# Mutating an antibody Fv against a GIY-YIG domain protein

An aspartate, set in a loop between a strand and a helix, was the most distinctive residue of the site studied here on a GIY-YIG domain-containing protein from the Parcubacteria group. Nothing was measured: all structures and outcomes were computed predictions.

Target sequence: MYFLYVLKSIERGRRYIGIAKDIDKRLFEHNSGRVRSTKAYIPWHVVHKEVYDTKMDARNREAELKRHSWKRNELFNSLGI

Starting Fv: VH: QVQLLESGAVLARPGTSVKISCKASGFDIIYYAIHWVKQRPGQGLEWIGGNNLEEDETMYDPKFQGRVTITADTSTSTVFMELSSLRSEDTAVYYCARRKNMAFAYWGQGTLVTVSS VL: DIQMTQSPSSLSASVGDRVTITCKASQDVERELSWYQQKPEKAPKSLIYYAIFLADGVPSRFSGSGSGTDYTLTISSLQPEDFATYYCLQLLKFPKTFGGGTKVEIK

Co-folded model of the target and the binder:
Amino acid sequence: MYFLYVLKSIERGRRYIGIAKDIDKRLFEHNSGRVRSTKAYIPWHVVHKEVYDTKMDARNREAELKRHSWKRNELFNSLGI
Amino acid sequence: QVQLLESGAVLARPGTSVKISCKASGFDIIYYAIHWVKQRPGQGLEWIGGNNLEEDETMYDPKFQGRVTITADTSTSTVFMELSSLRSEDTAVYYCARRKNMAFAYWGQGTLVTVSS
Amino acid sequence: DIQMTQSPSSLSASVGDRVTITCKASQDVERELSWYQQKPEKAPKSLIYYAIFLADGVPSRFSGSGSGTDYTLTISSLQPEDFATYYCLQLLKFPKTFGGGTKVEIK
Repeated sequence: MYFLYVLKSIERGRRYIGIAKDIDKRLFEHNSGRVRSTKAYIPWHVVHKEVYDTKMDARNREAELKRHSWKRNELFNSLGI
Repeated sequence: QVQLLESGAVLARPGTSVKISCKASGFDIIYYAIHWVKQRPGQGLEWIGGNNLEEDETMYDPKFQGRVTITADTSTSTVFMELSSLRSEDTAVYYCARRKNMAFAYWGQGTLVTVSS
Repeated sequence: DIQMTQSPSSLSASVGDRVTITCKASQDVERELSWYQQKPEKAPKSLIYYAIFLADGVPSRFSGSGSGTDYTLTISSLQPEDFATYYCLQLLKFPKTFGGGTKVEIK
């Protein structure tokens, strides 16, 4: 079981999309400064998650949301995030 | 191009077993789960189970209580569903399906299994 | 198990009508819900994924909405090819569970 997750920077409002098998562990890695692309905007919190049966399903969803800004924006607007 | 091709229709007697194949093309079955769905004549859709070869996991609906076995042969890109101890209520069309995002986007053509006394 | 209750079980409608089909889950399915159309003797066809997104090639008269336990499929102007049976499916938890279906028939 894999997750697609969306983080939002608490102080900066920036969003980050990723995948993980364990969201809590991955969030701790982000907030500990262990992830180069996100360390500048610490602290982060999880604002969205989706559950997938396989890593590849989660990866394909991540790619979809990163590639298609209109789908990403529709998702975020529908969730109020 | 993703395609799922199922084996042909089966006529079986009660108490026997049937094994249905689902040949996948256009993707690697190690990384994409194949799910199985039952539909009795004139009835709705019912999820049976699905495999995850990368994690060596298979999940089944408890309603099929040890009668269903899903296996795979990666060298032929084929997933199998075996249903044992056949009953009259097992007469149905059996579909294999694969996800795209949050939907079963790809379906086999269905395999009719007829169980007659 | 998460139970999915579709309403209505059947409906009659005319070409051009607005059709609304609902799906209620026994617990929050977190929008991990999809909609399917099935015509007789055919495999189901996906219409909507993640409650709101159209699958590839699906006409824009189809739309999905909802969150939590309550989800809706809408056909804004029914066409002759839309007479079919419709199913919802939750994909959040094992076992995956379909709704009982809604048959849309010609009035």

Residues are numbered sequentially along each chain, not by an antibody convention. Binder residues carry the label VH or VL, and all others belong to the target.

That aspartate, Asp53, was initially ringed by VH His35, Asn52 and Arg99 and by VL Phe94 and Lys96. VH also covered the helix bearing Met56 and Asn60, while VL reached across the His48 to Tyr52 strand to the helix running from Lys71 to Leu79. Each mutant was made from, and compared with, the best design so far, termed the working design.

## VL Glu30 to Gln

Changing VL Glu30 to Gln left predicted binding essentially unchanged. Both side chains only grazed Lys49 from CDR-L1, so the charge seemed to matter little. Glutamate was kept.

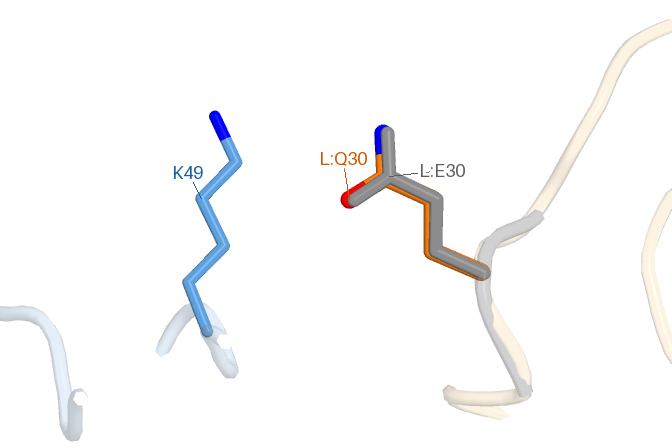
VL Glu30 to Gln beside Lys49, with the old side chain gray, the new one orange and target residues blue. Here and below, any dashes link polar atoms that lie close in one sampled model; the description keeps to bonds found in a majority of the models.

## VL Tyr50 to Gln and Ile52 to Val

The mutant combining VL Tyr50 to Gln and VL Ile52 to Val ranked better and became the working design. In CDR-L2, the tyrosine had rested against His48, Glu50 and Leu75, whereas glutamine hydrogen-bonded to Glu50 and Arg61. An amide both donates and accepts hydrogen bonds, which may suit these oppositely charged neighbours. VL position 52 remained peripheral, and VH Arg99 gained a bond to the Val51 backbone. Neither mutation was tested alone.

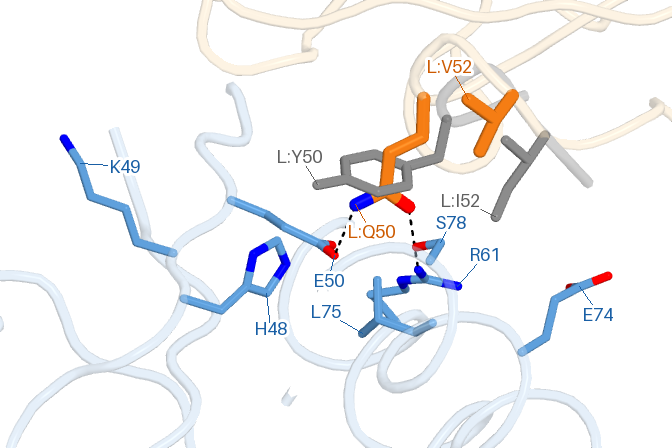
VL Tyr50 to Gln and Ile52 to Val, with His48, Glu50, Arg61, Leu75 and Ser78.

## VL Gln50 to Trp

With VL Gln50 changed to Trp, predicted binding was greatly reduced, and glutamine stayed. The indole lay against His48 and Leu79 in place of the bonds to Glu50 and Arg61. VL Arg31 also lost its hold on Ser78, suggesting that the bulky ring disturbed its surroundings.

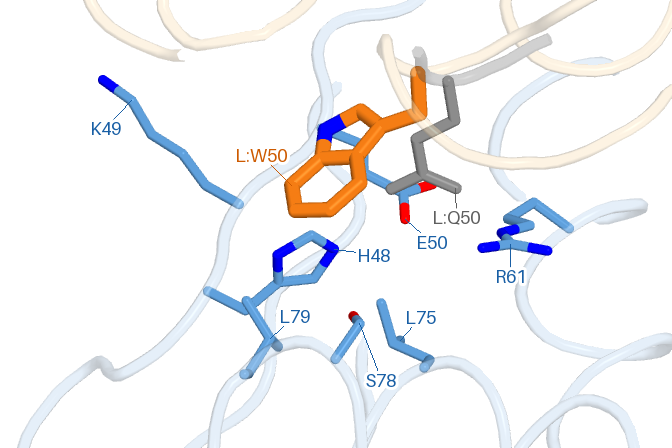
VL Gln50 to Trp among His48, Glu50, Arg61, Ser78 and Leu79.

## VH Met102 to Gly

Mutating VH Met102 to Gly gave a design superior by the score, which was carried forward. The CDR-H3 methionine had leaned on Glu50, while glycine merely brushed Tyr52. VL Gln50 now lay against Glu50 without hydrogen-bonding to it. Relief of crowding or greater loop freedom may have helped, but the contacts alone did not explain the gain.

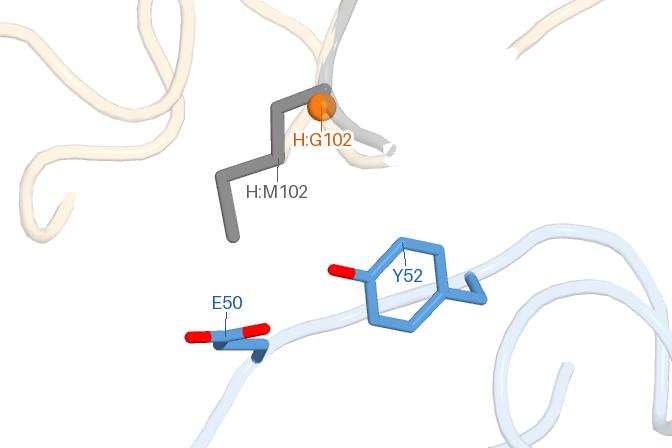
VH Met102 to Gly near Glu50 and Tyr52.

## VH Asn52 to Ser

The VH Asn52 to Ser mutant ranked far worse and was discarded. Asparagine in CDR-H2 had hydrogen-bonded to the Asp53 backbone, which the shorter serine apparently could not reach. New contacts from VH Glu54 and Glu55 did not compensate.

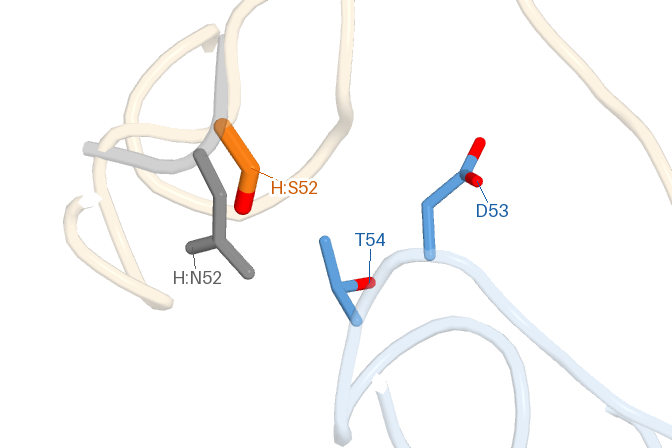
VH Asn52 to Ser beside Asp53 and Thr54.

## VL Arg31 to Asn

Replacing VL Arg31 with Asn sharply reduced predicted binding, so arginine was retained. It had bonded to both the side chain and backbone of Ser78, whereas asparagine made no lasting contact. Arginine's length and hydrogen-bond donors probably suited this helix end, where backbone carbonyls tend to be exposed.

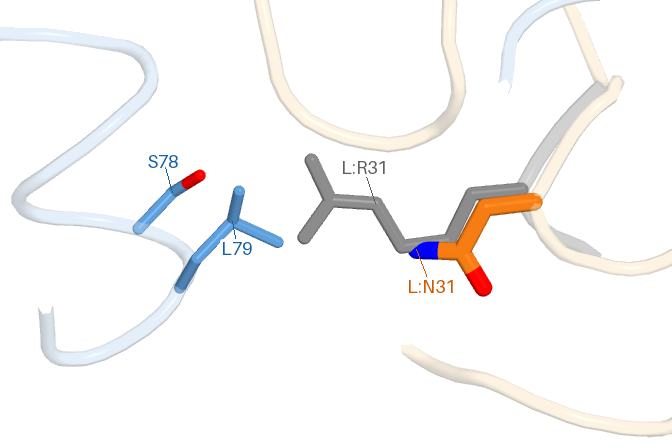
VL Arg31 to Asn near Ser78 and Leu79.

## VH Tyr32 to Lys, VH Ala33 to Tyr and VL Glu32 to Tyr

Together, VH Tyr32 to Lys, VH Ala33 to Tyr and VL Glu32 to Tyr ranked far worse and were dropped. VH Tyr32 had covered Met56 and bonded to Asn60, VL Glu32 had bonded to the Val51 backbone, and VH Ala33 had sat near Asp53. Lost bonds or added bulk could have been responsible, but the mutant could not be placed reliably on the target.

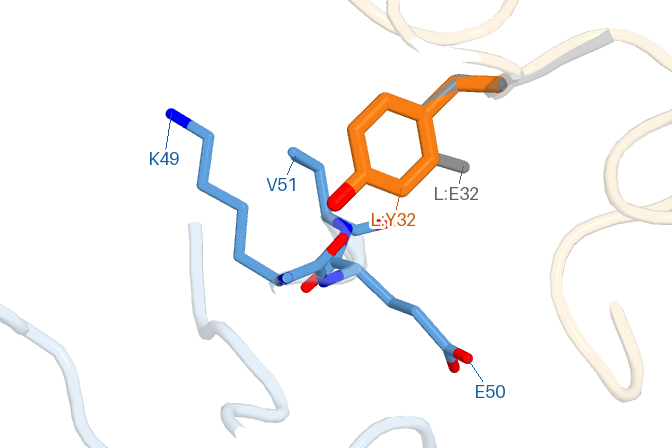
VL Glu32 to Tyr near Lys49, Glu50 and Val51, with the mutant overlaid on the earlier design's pose.

## VH Tyr32 to Ala, VH Glu54 to Lys and VL Phe53 to Thr

A mutant carrying VH Tyr32 to Ala, VH Glu54 to Lys and VL Phe53 to Thr was far inferior by the score and was rejected. It removed the rings lying against Met56 and against Glu74, Leu75 and Ser78, and reversed a charge near Lys55. Its placement was again uncertain. Both unplaced mutants lacked VH Tyr32, which suggested a role for it without isolating one.

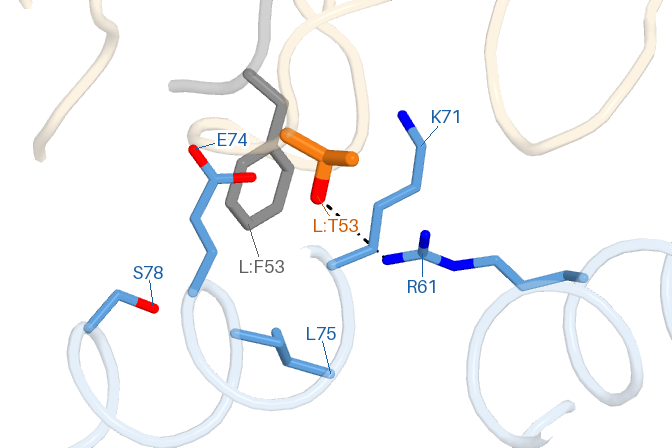
VL Phe53 to Thr near Glu74, Leu75 and Ser78.

## VH Tyr31 to Val and Asn52 to Arg

Predicted binding was reduced by VH Tyr31 to Val with VH Asn52 to Arg, and neither was kept. Valine preserved the backbone bond to Thr54 and the contact with Met56, and arginine still bonded to the Asp53 backbone. However, VH Glu55 lost its salt bridge to Lys21, perhaps disturbed by the long cation nearby.

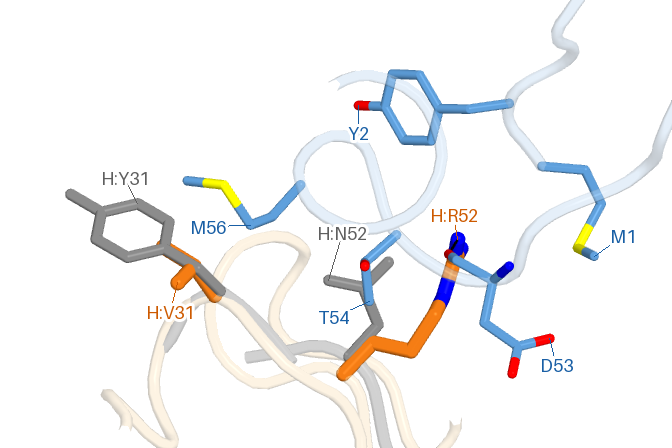
VH Asn52 to Arg and Tyr31 to Val, with Asp53, Thr54 and Met56.

## VH Thr58 to Ile, VL Phe53 to Leu and VL Phe94 to Tyr

The combination of VH Thr58 to Ile, VL Phe53 to Leu and VL Phe94 to Tyr improved predicted binding and became the working design. Tyrosine's hydroxyl allowed a hydrogen bond from CDR-L3 to Asp53, which phenylalanine had only skimmed. Leucine stayed against Glu74 and Leu75 but gave up Ser78, and neither residue at VH position 58 engaged the target. No single mutation could be credited.

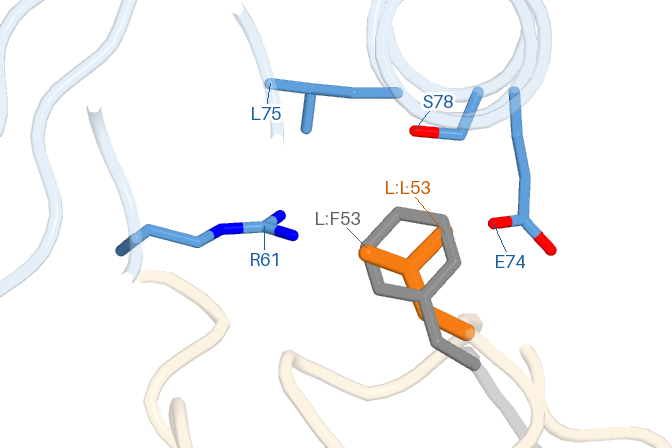
VL Phe53 to Leu beside Glu74, Leu75 and Ser78.

## VL Arg31 to Tyr and Leu53 to Val

Pairing VL Arg31 to Tyr with VL Leu53 to Val ranked worse, and the working design stood. Tyrosine traded the Ser78 backbone bond for contact with Leu79, while the shorter valine scarcely reached Leu75. Either change may have loosened the grip on this helix, despite new contacts elsewhere with Asp57 and Arg61.

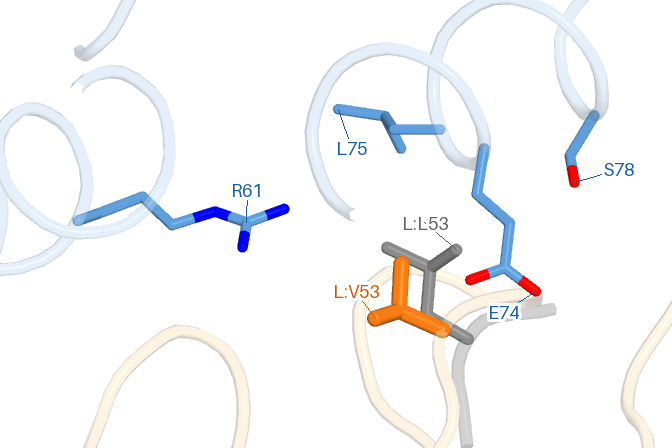
VL Leu53 to Val near Arg61, Glu74 and Leu75.

## VL Tyr94 to Pro

The VL Tyr94 to Pro mutant ranked about the same, and tyrosine remained. Proline lost the bond to Asp53 and made no replacement contact. That bond therefore seemed dispensable, perhaps because the aspartate had other partners, and was unlikely to explain the earlier gain.

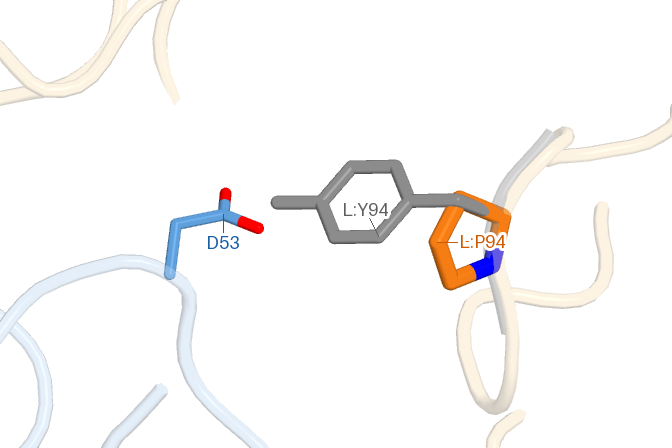
VL Tyr94 to Pro near Asp53.

## VH Gly102 to Met

Reverting VH Gly102 to Met greatly reduced predicted binding, so glycine was kept. Methionine again pressed on Glu50, and VL Gln50 gained bonds to His48, Glu50 and Arg61, but VL Leu53 came away from Leu75. The extra bonds brought no net benefit, consistent with bulk here shifting the fit of VL.

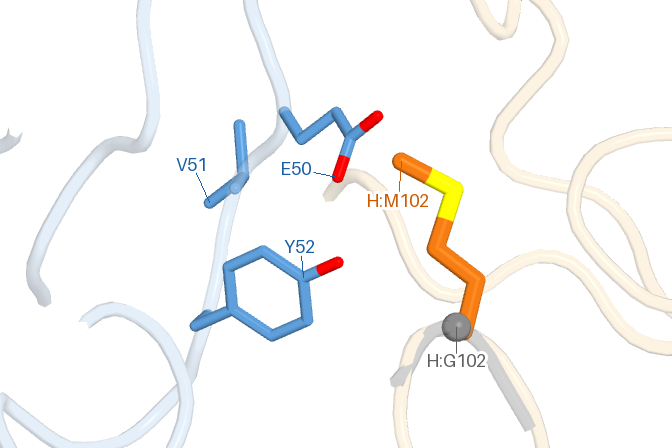
VH Gly102 to Met beside Glu50, Val51 and Tyr52.

## VH Ala33 to Met, VH Asn52 to Asp and VL Asp56 to Arg

With VH Ala33 to Met, VH Asn52 to Asp and VL Asp56 to Arg, the design was inferior by the score and was not pursued. Methionine touched Asp53 as alanine had. The new aspartate, lacking an amide donor, lost the bond to the Asp53 backbone and brought like charges together. The charge reversal in VL broke a salt bridge to Lys71. Either loss could have contributed.

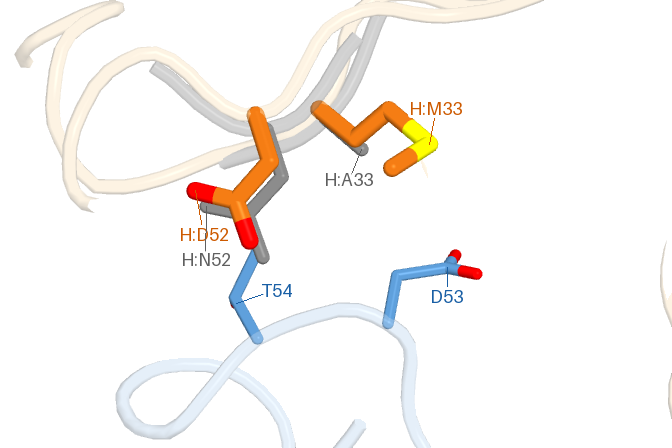
VH Ala33 to Met and Asn52 to Asp, with Asp53 and Thr54.

## VH Arg99 to Met

Changing VH Arg99 to Met ranked worse, and arginine stayed. From CDR-H3 it had formed a salt bridge with Asp53, bonded to the Val51 backbone and lain against Tyr52. Methionine only brushed Asp53 and Asp57, suggesting that this acidic patch called for charge and donors as well as length.

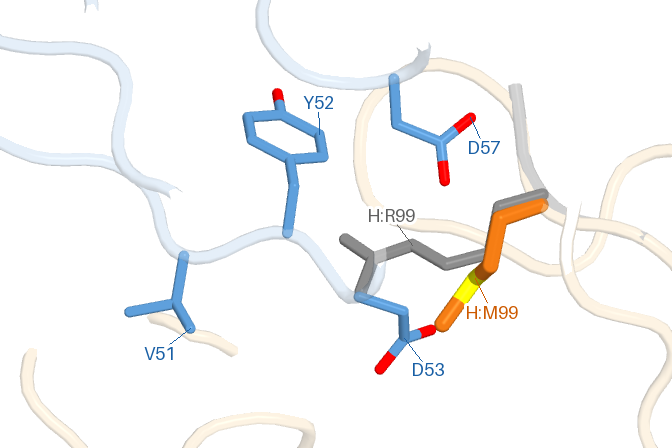
VH Arg99 to Met among Val51, Tyr52, Asp53 and Asp57.

## VH Tyr31 to Lys, Tyr32 to Phe and Glu55 to Asp

The VH mutations Tyr31 to Lys, Tyr32 to Phe and Glu55 to Asp together reduced predicted binding and were not adopted. Lysine kept the contacts with Thr54 and Met56. Phenylalanine still covered Met56 but had no hydroxyl for Asn60, and the shorter aspartate lost the salt bridge to Lys21. These polar losses were plausible causes, though they were not separated.

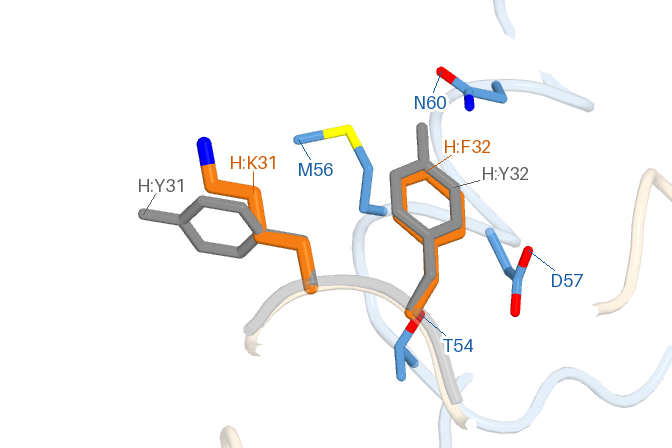
VH Tyr32 to Phe and Tyr31 to Lys, with Thr54, Met56, Asp57 and Asn60.

## The resulting design and the preferences of the site

The best design overall carried VH Thr58 to Ile and Met102 to Gly, with VL Tyr50 to Gln, Ile52 to Val, Phe53 to Leu and Phe94 to Tyr. It ranked far better than the start, and its interface was predicted with confidence.

Final Fv: VH: QVQLLESGAVLARPGTSVKISCKASGFDIIYYAIHWVKQRPGQGLEWIGGNNLEEDEIMYDPKFQGRVTITADTSTSTVFMELSSLRSEDTAVYYCARRKNGAFAYWGQGTLVTVSS VL: DIQMTQSPSSLSASVGDRVTITCKASQDVERELSWYQQKPEKAPKSLIYQAVLLADGVPSRFSGSGSGTDYTLTISSLQPEDFATYYCLQLLKYPKTFGGGTKVEIK

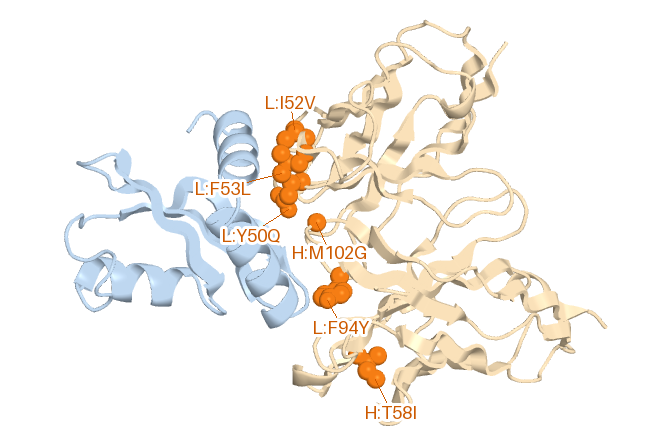
The final complex, with the target pale blue, the binder pale orange and side chains that differ from the start as orange spheres.

The predictions favoured a cation at VH position 99 for Asp53, an amide at VH position 52 for its backbone, and a long donor at VL position 31 for Ser78. They also favoured glycine over methionine at VH position 102 and glutamine over tryptophan at VL position 50. Combined mutations gave weaker support for VH Tyr32 against Met56 and Asn60, leucine-sized bulk at VL position 53 against Leu75, and acids at VH position 55 and VL position 56 able to reach Lys21 and Lys71. VL positions 30 and 94 tolerated the changes tried. Overall, the predictions argued against adding bulk near Glu50 and against shortening the side chains that reached the target's backbone.